Scientist: Our target is a TfoX N-terminal domain-containing protein. Its sequence is: MPAPLPDYVTHSVELLSPLGAVRILRMFGGFGLYVDDVFMALVANEQLYLKADDTTRGRFEAAGCRPFVYEGGSKTVTMSYWTAPDDALESPALMLPWARLAFEAGLRARAAKTRTKRPPTRGKSSS

The starting design is a 64-residue minibinder: DRNMREVLKYLVREVKRIMREGVSPKKFRELEKILRELRAALRYPLPRATVEEIIIAAAFPDPN

Modelled complex:
């Protein structure tokens, strides 16, 4: 009998659903979320975090959002995934502008990965 | 970043532990790829965005 998803995960799926088809990846420390096969969010510590990058980070920062801190053993790393404003958690309509930023960041990351897969060379091929 | 390096080392240990527990041949090959990427991130000065992708892949592997 599969374990039921926590309410905060099903709520996160509902918030993202206007953007496209949401797929859940159950993981060691949380849940990954794909929308239309684009990895663009994760749920950890009962919080939804949206993918950001250099293009969109300023939007999240200006709104007072907080970044995801990954705990790997006894050390932590601040990751490029951010909470949305608190009011966005109240409805999919309020979440949608933020979800679109995350989806676009996911598309950029996928495009960059495809480019770097083409004969990866020393570190000069980065970013 | 010292914290980034320590987290990468932690993930190397965790991936190796999973591989030792006996996984399917397909899963073993996926973990080998992840392990190579983790080791590359420890050895070479990769862009931060690339290292973050490696961390996500290692921390959140497909269970199948």
């Amino acid at each position: 009998m599969p374990a039921p998803l926590p309410d905060y995960v099903t709520h996160s799926v509902e918030l993202l659903s206007p953007l496209g088809a949401v797929r859940i990846l159950r993981m060691f420390g949380g849940f990954g979320l794909y929308v239309d096969d684009v990895f663009m969010a994760l749920v950890a510590n009962e919080q939804l975090y949206l993918k950001a990058d250099d293009t969109t980070r300023g939007r999240f920062e200006a709104a007072g959002c907080r970044p995801f801190v990954y705990e790997g053993g006894s050390k932590t790393v601040t990751m490029s995934y951010w909470t949305a404003p608190d009011d966005a958690l109240e409805s999919p309509a309020l979440m949608l502008p933020w979800a679109r930023l995350a989806f676009e960041a996911g598309l950029r990351a996928r495009a960059a990965k495809t480019r770097t897969k083409r004969p990866p060379t020393r570190g000069k091929s980065s970013s | 970043d010292r914290n980034m390096r320590e987290v990468l080392k932690y993930l190397v240990r965790e991936v190796k532990r999973i591989m030792r527990e006996g996984v399917s041949p397909k899963k073993f090959r996926e973990l080998e790829k992840i392990l190579r990427e983790l080791r590359a991130a420890l050895r070479y000065p990769l862009p931060r965005a690339t290292v973050e992708e490696i961390i996500i892949a290692a921390a959140f592997p497909d269970p199948n």

Where does it sit?

Colleague: On a surface of strands and loops. Binder helix 1 lies along the target stretch from Tyr70 to Val77, and helix 3 meets target residues including Phe39, Met79 and Tyr81. These structures are computed, so every effect on binding is a prediction rather than a measurement. We compare each variant with the reference, the best design so far.

Scientist: Binder Ala59 rests against target Tyr70, and binder Pro61 against target Phe28. How's binding affected by A59L with P61V?

Colleague: Negatively, in the prediction. Leu59 reaches target Phe68 as well as Tyr70, while Val61 only grazes Phe28. Leucine may crowd the site, or the binder loop may miss proline's rigidity.

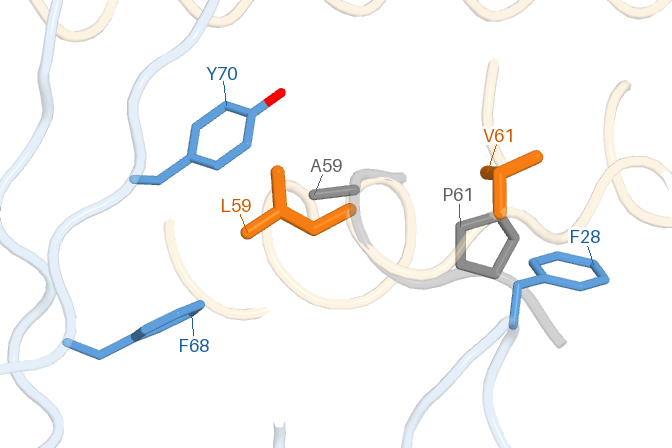
A59L and P61V near target Phe28, Phe68 and Tyr70, with the old binder laid onto the new pose, old side chains gray, new ones orange and target residues blue. In every panel, a dashed line is a polar contact in that particular model; only those that persist from model to model count as bonds in the text.

Scientist: Binder Asn3 touches target Lys75 and hydrogen-bonds to the Thr76 backbone; binder Leu46 has no steady contact. True or false: N3D with L46F would boost affinity.

Colleague: False; predicted affinity stays level, so the reference stands. Asp3 forms a salt bridge with Lys75, perhaps offsetting the lost hydrogen bond. Phe46 just brushes target Arg118.

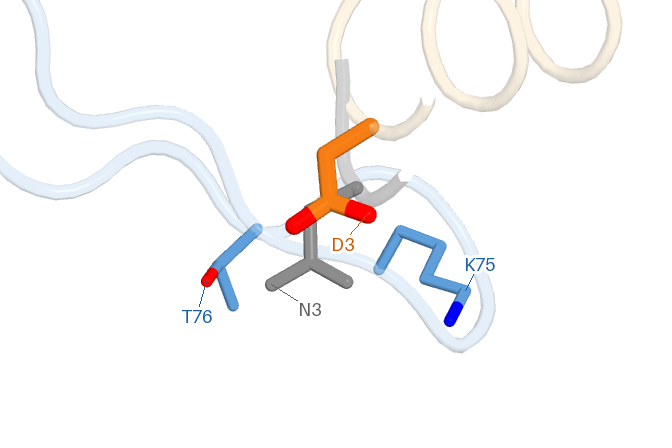
N3D beside target Lys75 and Thr76.

Scientist: Binder Val7 nestles among target Tyr70, Gly72, Lys75, Thr76 and Val77, and binder Ile56 against target Phe39, Met79 and Tyr81. Identify the impact of V7Q with I56V.

Colleague: Predicted binding strength decreases sharply. Gln7 hydrogen-bonds to the Gly72 and Lys75 backbones, Val56 shifts to target Met27 and Leu42, and binder Glu52 loses a hydrogen bond to target Ser80. The new polar bonds probably cannot replace well-fitted hydrophobic packing.

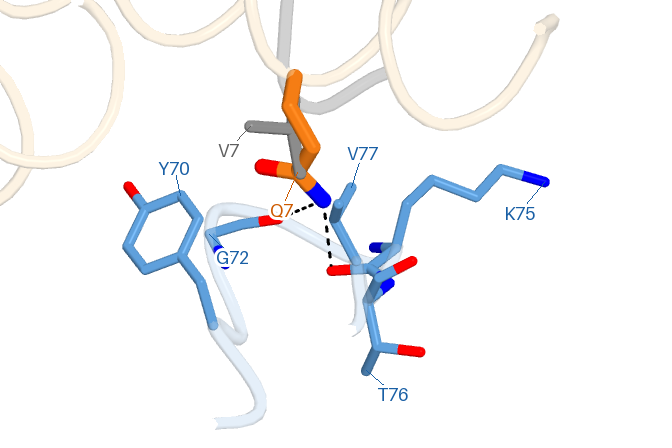
V7Q among target Tyr70, Gly72, Lys75, Thr76 and Val77.

Scientist: Binder Glu52 lies against target Met79 and Ser80, hydrogen-bonding to the serine's backbone and side chain. Binder Asp62 grazes target Leu25. Describe the consequence of E52S with D62Q.

Colleague: Decline, as modelled. Ser52 hardly reaches Met79 and seems too short to keep those bonds. Gln62 meets target Tyr34, and neighbouring binder residues gain contacts, apparently without making up the difference.

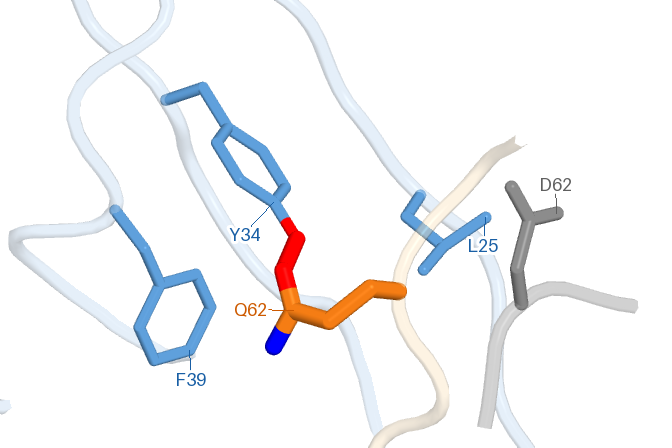
D62Q near target Leu25, Tyr34 and Phe39, with the old binder laid onto the new pose.

Scientist: Binder Leu11 and Ala59 both lean on target Tyr70. What would you expect L11G with A59V to do to binding, if anything?

Colleague: Probably weaken it greatly. The variant has no reliable placement on the target, so there are no contacts to interpret. Glycine removes a hydrophobic side chain and may destabilize helix 1, while valine may crowd Tyr70.

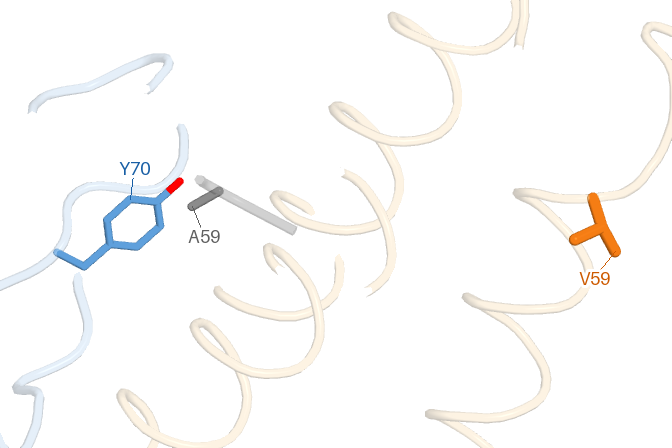
A59V beside target Tyr70, with the variant laid onto the earlier design's pose.

Scientist: Binder Asn3 engages target Lys75 and Thr76, and binder Pro63 touches target Leu25. Does N3Q with P63M cost us anything?

Colleague: Yes, some predicted binding is lost. Gln3 keeps the Thr76 backbone bond but leaves Lys75, and Met63 moves to target Phe28. Both side chains are more flexible, which may make them costlier to hold in place.

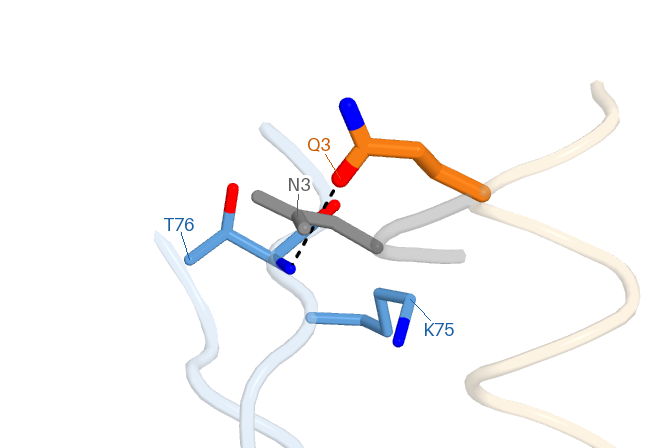
N3Q beside target Lys75 and Thr76.

Scientist: Binder Ile18 skims target Phe28, and binder Pro47 has no steady partner. How's binding affected by I18A with P47S?

Colleague: It isn't, really, in the prediction. Neither new residue holds a target contact, suggesting that these side chains contribute little in this reference.

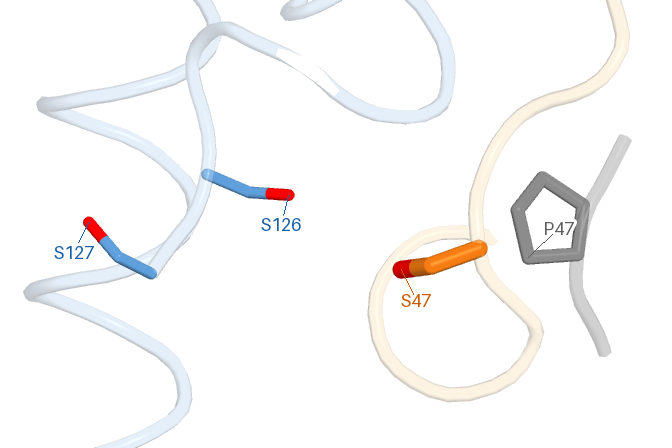
P47S with target Ser126 and Ser127.

Scientist: Binder Arg48 hydrogen-bonds to the target's Thr78 backbone, and binder Ala59 meets target Tyr70. True or false: R48Y with A59G would boost affinity.

Colleague: False; predicted affinity goes down. Tyr48 keeps the Thr78 bond, and the Gly59 backbone hydrogen-bonds to Tyr70. However, alanine's packing disappears, as does binder Glu52's bond to the target's Ser80 side chain. Either loss could matter.

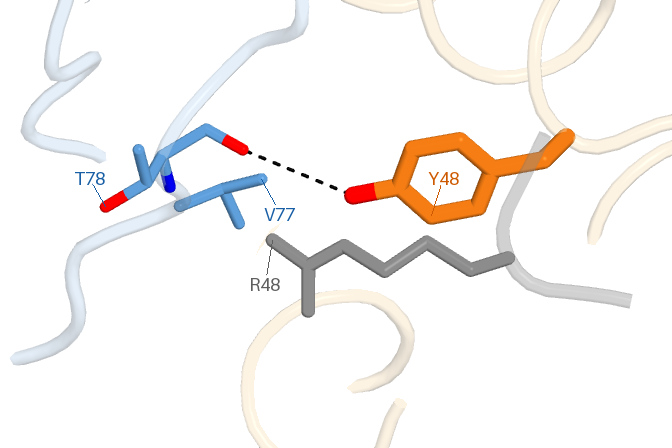
R48Y beside target Val77 and Thr78.

Scientist: Binder Met4 sits against target Val77, while binder Pro47 lacks a lasting contact. Identify the impact of M4T with P47S.

Colleague: Computed binding strength is essentially unaffected. Thr4 scarcely reaches Val77, Ser47 stays free, and binder Asn3 loses its hold on target Lys75 and Thr76. The tip of helix 1 seems fairly forgiving.

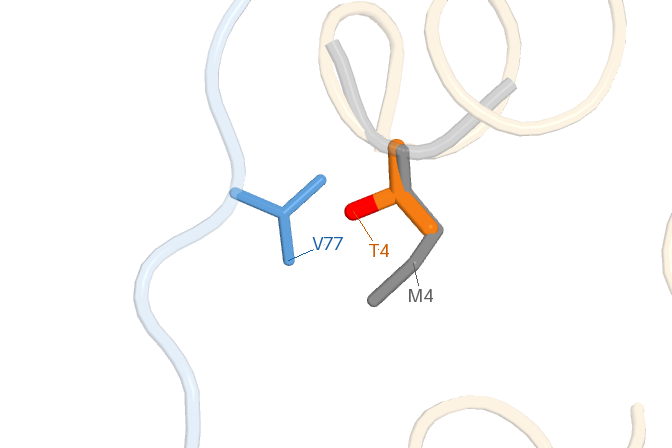
M4T beside target Val77.

Scientist: Take binder Asn3 again, on target Lys75 and Thr76, and the unengaged binder Pro47. What is the consequence of N3D with P47S?

Colleague: None, as predicted. Ser47 finds no partner, and Asp3 touches Lys75 without a salt bridge this time, so that charge pairing looks unreliable.

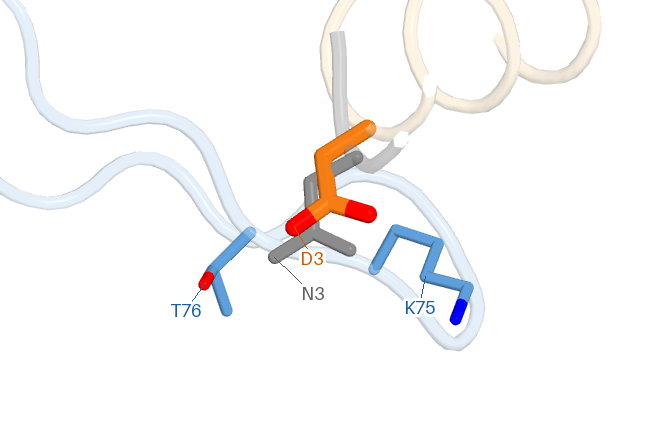
N3D near target Lys75 and Thr76.

Scientist: Binder Tyr10 covers target Gly72 and Gly73; binder Ala58 makes no steady contact. What would you expect from Y10S with A58M?

Colleague: Probably weaker binding. Ser10 only brushes Gly72, Met58 gains nothing, and binder Asn3 slips off target Lys75. Glycines leave the backbone exposed for a flat ring to lie on, a fit that serine presumably cannot reproduce.

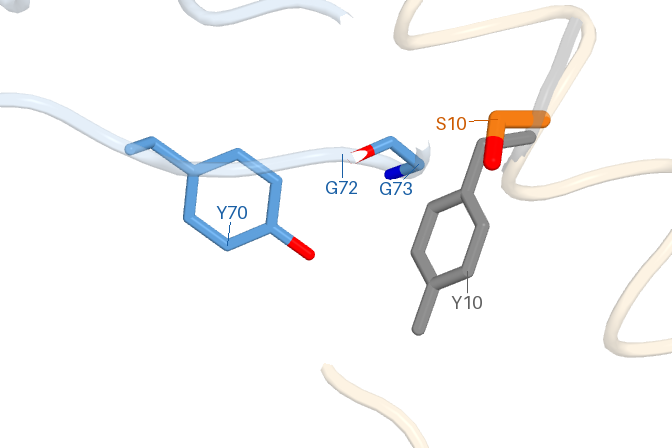
Y10S near target Tyr70, Gly72 and Gly73.

Scientist: Binder Met19 has no stable target contact, and binder Pro61 rests on target Phe28. Does M19I with P61F cost us anything?

Colleague: No, it gains a great deal of predicted binding and becomes the reference, with both substitutions carried forward. Ile19 stays unengaged and Phe61 merely grazes Phe28, so their own contacts don't explain it. Elsewhere, binder Pro47 and Ala49 now meet target Ala112 and Ala109, respectively. The binder may settle differently, but neither substitution can take the credit alone.

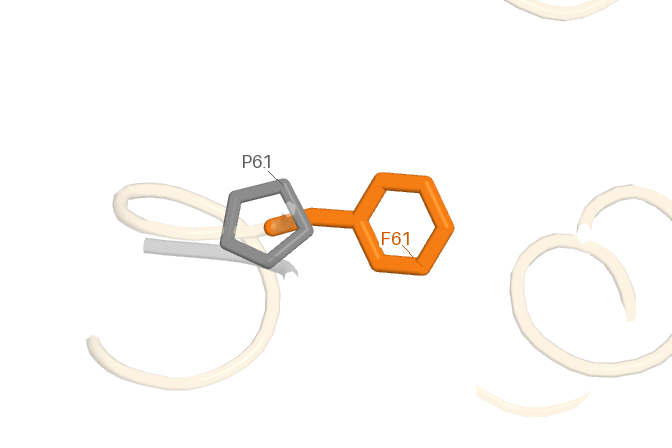
P61F with the old binder laid onto the new pose and no target residue close enough to draw.

Scientist: Binder Ile56 now contacts target Met27, Leu42, Met79 and Tyr81, and binder Ala59 still meets target Tyr70. How's binding affected by I56M with A59I?

Colleague: Very negatively, as modelled. Met56 loses Met27, and Ile59 adds target Phe68. Binder Ile55 leaves Tyr70, and the recent contacts with target Ala109 and Ala112 vanish. The altered side chains may lever helix 3 out of position.

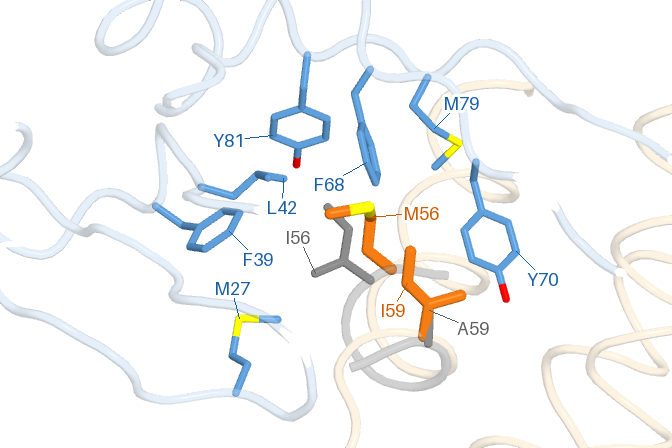
I56M and A59I among target Met27, Phe39, Leu42, Phe68, Tyr70, Met79 and Tyr81.

Scientist: Binder Leu11 presses on target Tyr70, and binder Thr50 skims target Lys113. True or false: L11V with T50Q would boost affinity.

Colleague: False; computed affinity goes down. Val11 still meets Tyr70, but Gln50 has no steady partner, and contacts with target Gly30, Ala109 and Ala112 are lost. Valine is shorter and less suited to helices than leucine, which might alter the binder's seating.

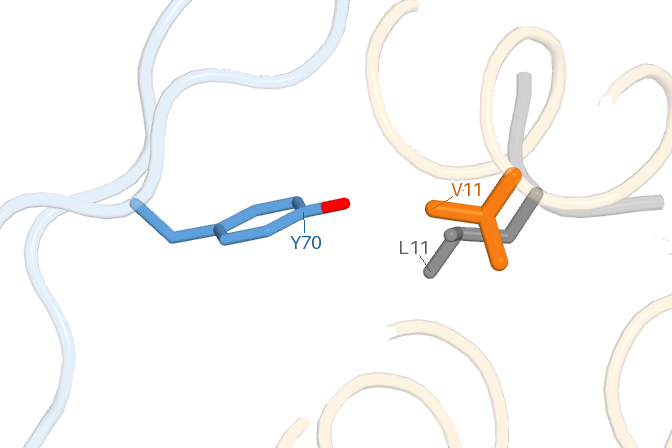
L11V beside target Tyr70.

Scientist: Binder Arg48 bonds to the target's Thr78 backbone, and binder Glu53 forms a salt bridge with target Lys51. Identify the impact of R48Y with E53V.

Colleague: Predicted binding strength decreases steeply. Tyr48 preserves the backbone bond, while Val53 only skims target Tyr81. Depriving Lys51 of its acidic partner is a plausible cause, though both variants containing R48Y fare worse, so it may contribute.

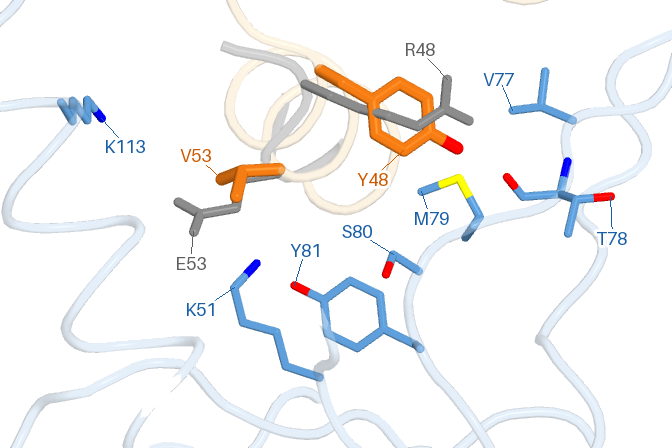
R48Y and E53V near target Lys51, Thr78, Tyr81 and Lys113.

Scientist: Neither binder Glu14 nor Ile18 holds a target contact in this reference. Describe the consequence of E14R with I18M.

Colleague: Improvement, by prediction, so this becomes the reference. Arg14 lightly brushes target Tyr70 and Met18 has no steady partner, leaving contacts little to explain. The charge reversal or a change in the binder's internal packing might help.

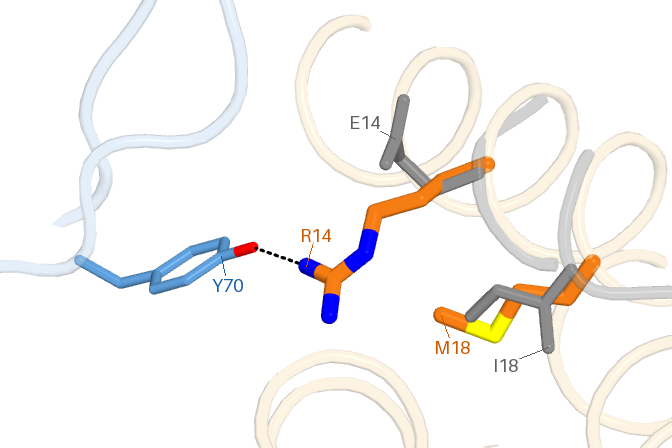
E14R and I18M with target Tyr70.

Scientist: Binder Arg14 now grazes target Tyr70, and binder Ala59 sits against it. What would you expect R14L with A59F to do?

Colleague: Probably weaken binding a lot. Leu14 has no lasting contact, while Phe59 stays on Tyr70. Binder Val7 loses target Gly72, and target Leu42 touches binder Ile56 in place of Phe60. The large ring may distort the fit, although losing arginine could also matter.

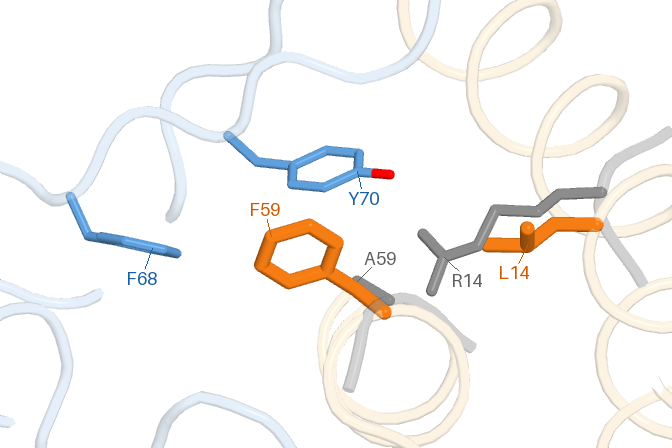
A59F and R14L near target Phe68 and Tyr70.

Scientist: Binder Met4 touches target Val77, and binder Ala59 target Tyr70. Does M4I with A59V cost us anything?

Colleague: Yes, predicted binding falls. Both new residues keep those partners, but binder Ile55 loses Tyr70. Since position 4 tolerates threonine, I suspect that even valine is too bulky at 59.

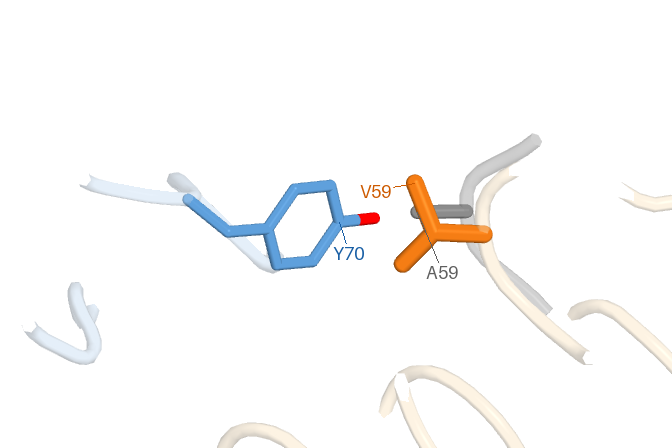
A59V beside target Tyr70.

Scientist: Which design is best overall?

Colleague: The one carrying E14R, I18M, M19I and P61F. It is predicted to bind far better than the start, with a confidently modelled interface. Its sequence is: DRNMREVLKYLVRRVKRMIREGVSPKKFRELEKILRELRAALRYPLPRATVEEIIIAAAFFDPN

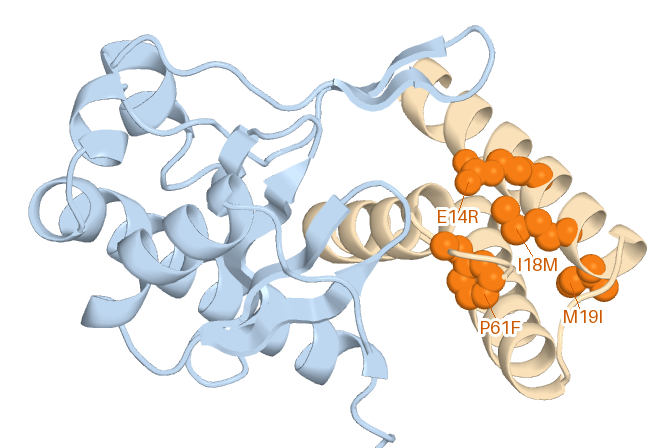
The whole final complex, with the target pale blue, the binder pale orange and side chains that differ from the start as orange spheres.

Scientist: So what does this target want from a binder?

Colleague: The predictions favor close hydrophobic packing around target Tyr70, supplied by binder Val7, Leu11, Ile55 and Ala59, with an aromatic ring at binder position 10 over target Gly72 and Gly73. Binder Ile56 fits against target Met27, Phe39, Met79 and Tyr81. Binder Phe60 covers the neighbouring patch, including target Leu42, Ala44 and Phe68, and its backbone hydrogen-bonds to that of target Phe28.

They also favor glutamates beside this core: binder Glu52 hydrogen-bonds to target Ser80, and binder Glu53 pairs with target Lys51 and Lys113. Binder Arg48 holds the target's Thr78 backbone, while the binder's compact Pro47 and Ala49 meet the target helix bearing Ala109 and Ala112.

Scientist: And what should a designer avoid?

Colleague: The predictions argue against replacing binder Ala59, since every variant with glycine or a larger residue there fares worse. They also discourage a polar residue at binder position 7, shorter side chains at 10, 11 or 52, and removing the charge at 53. Substitutions always come in pairs here, so these individual preferences are inferences. Overall, the predictions favor preserving the core and exploring positions at or beyond its edge, where the retained substitutions lie.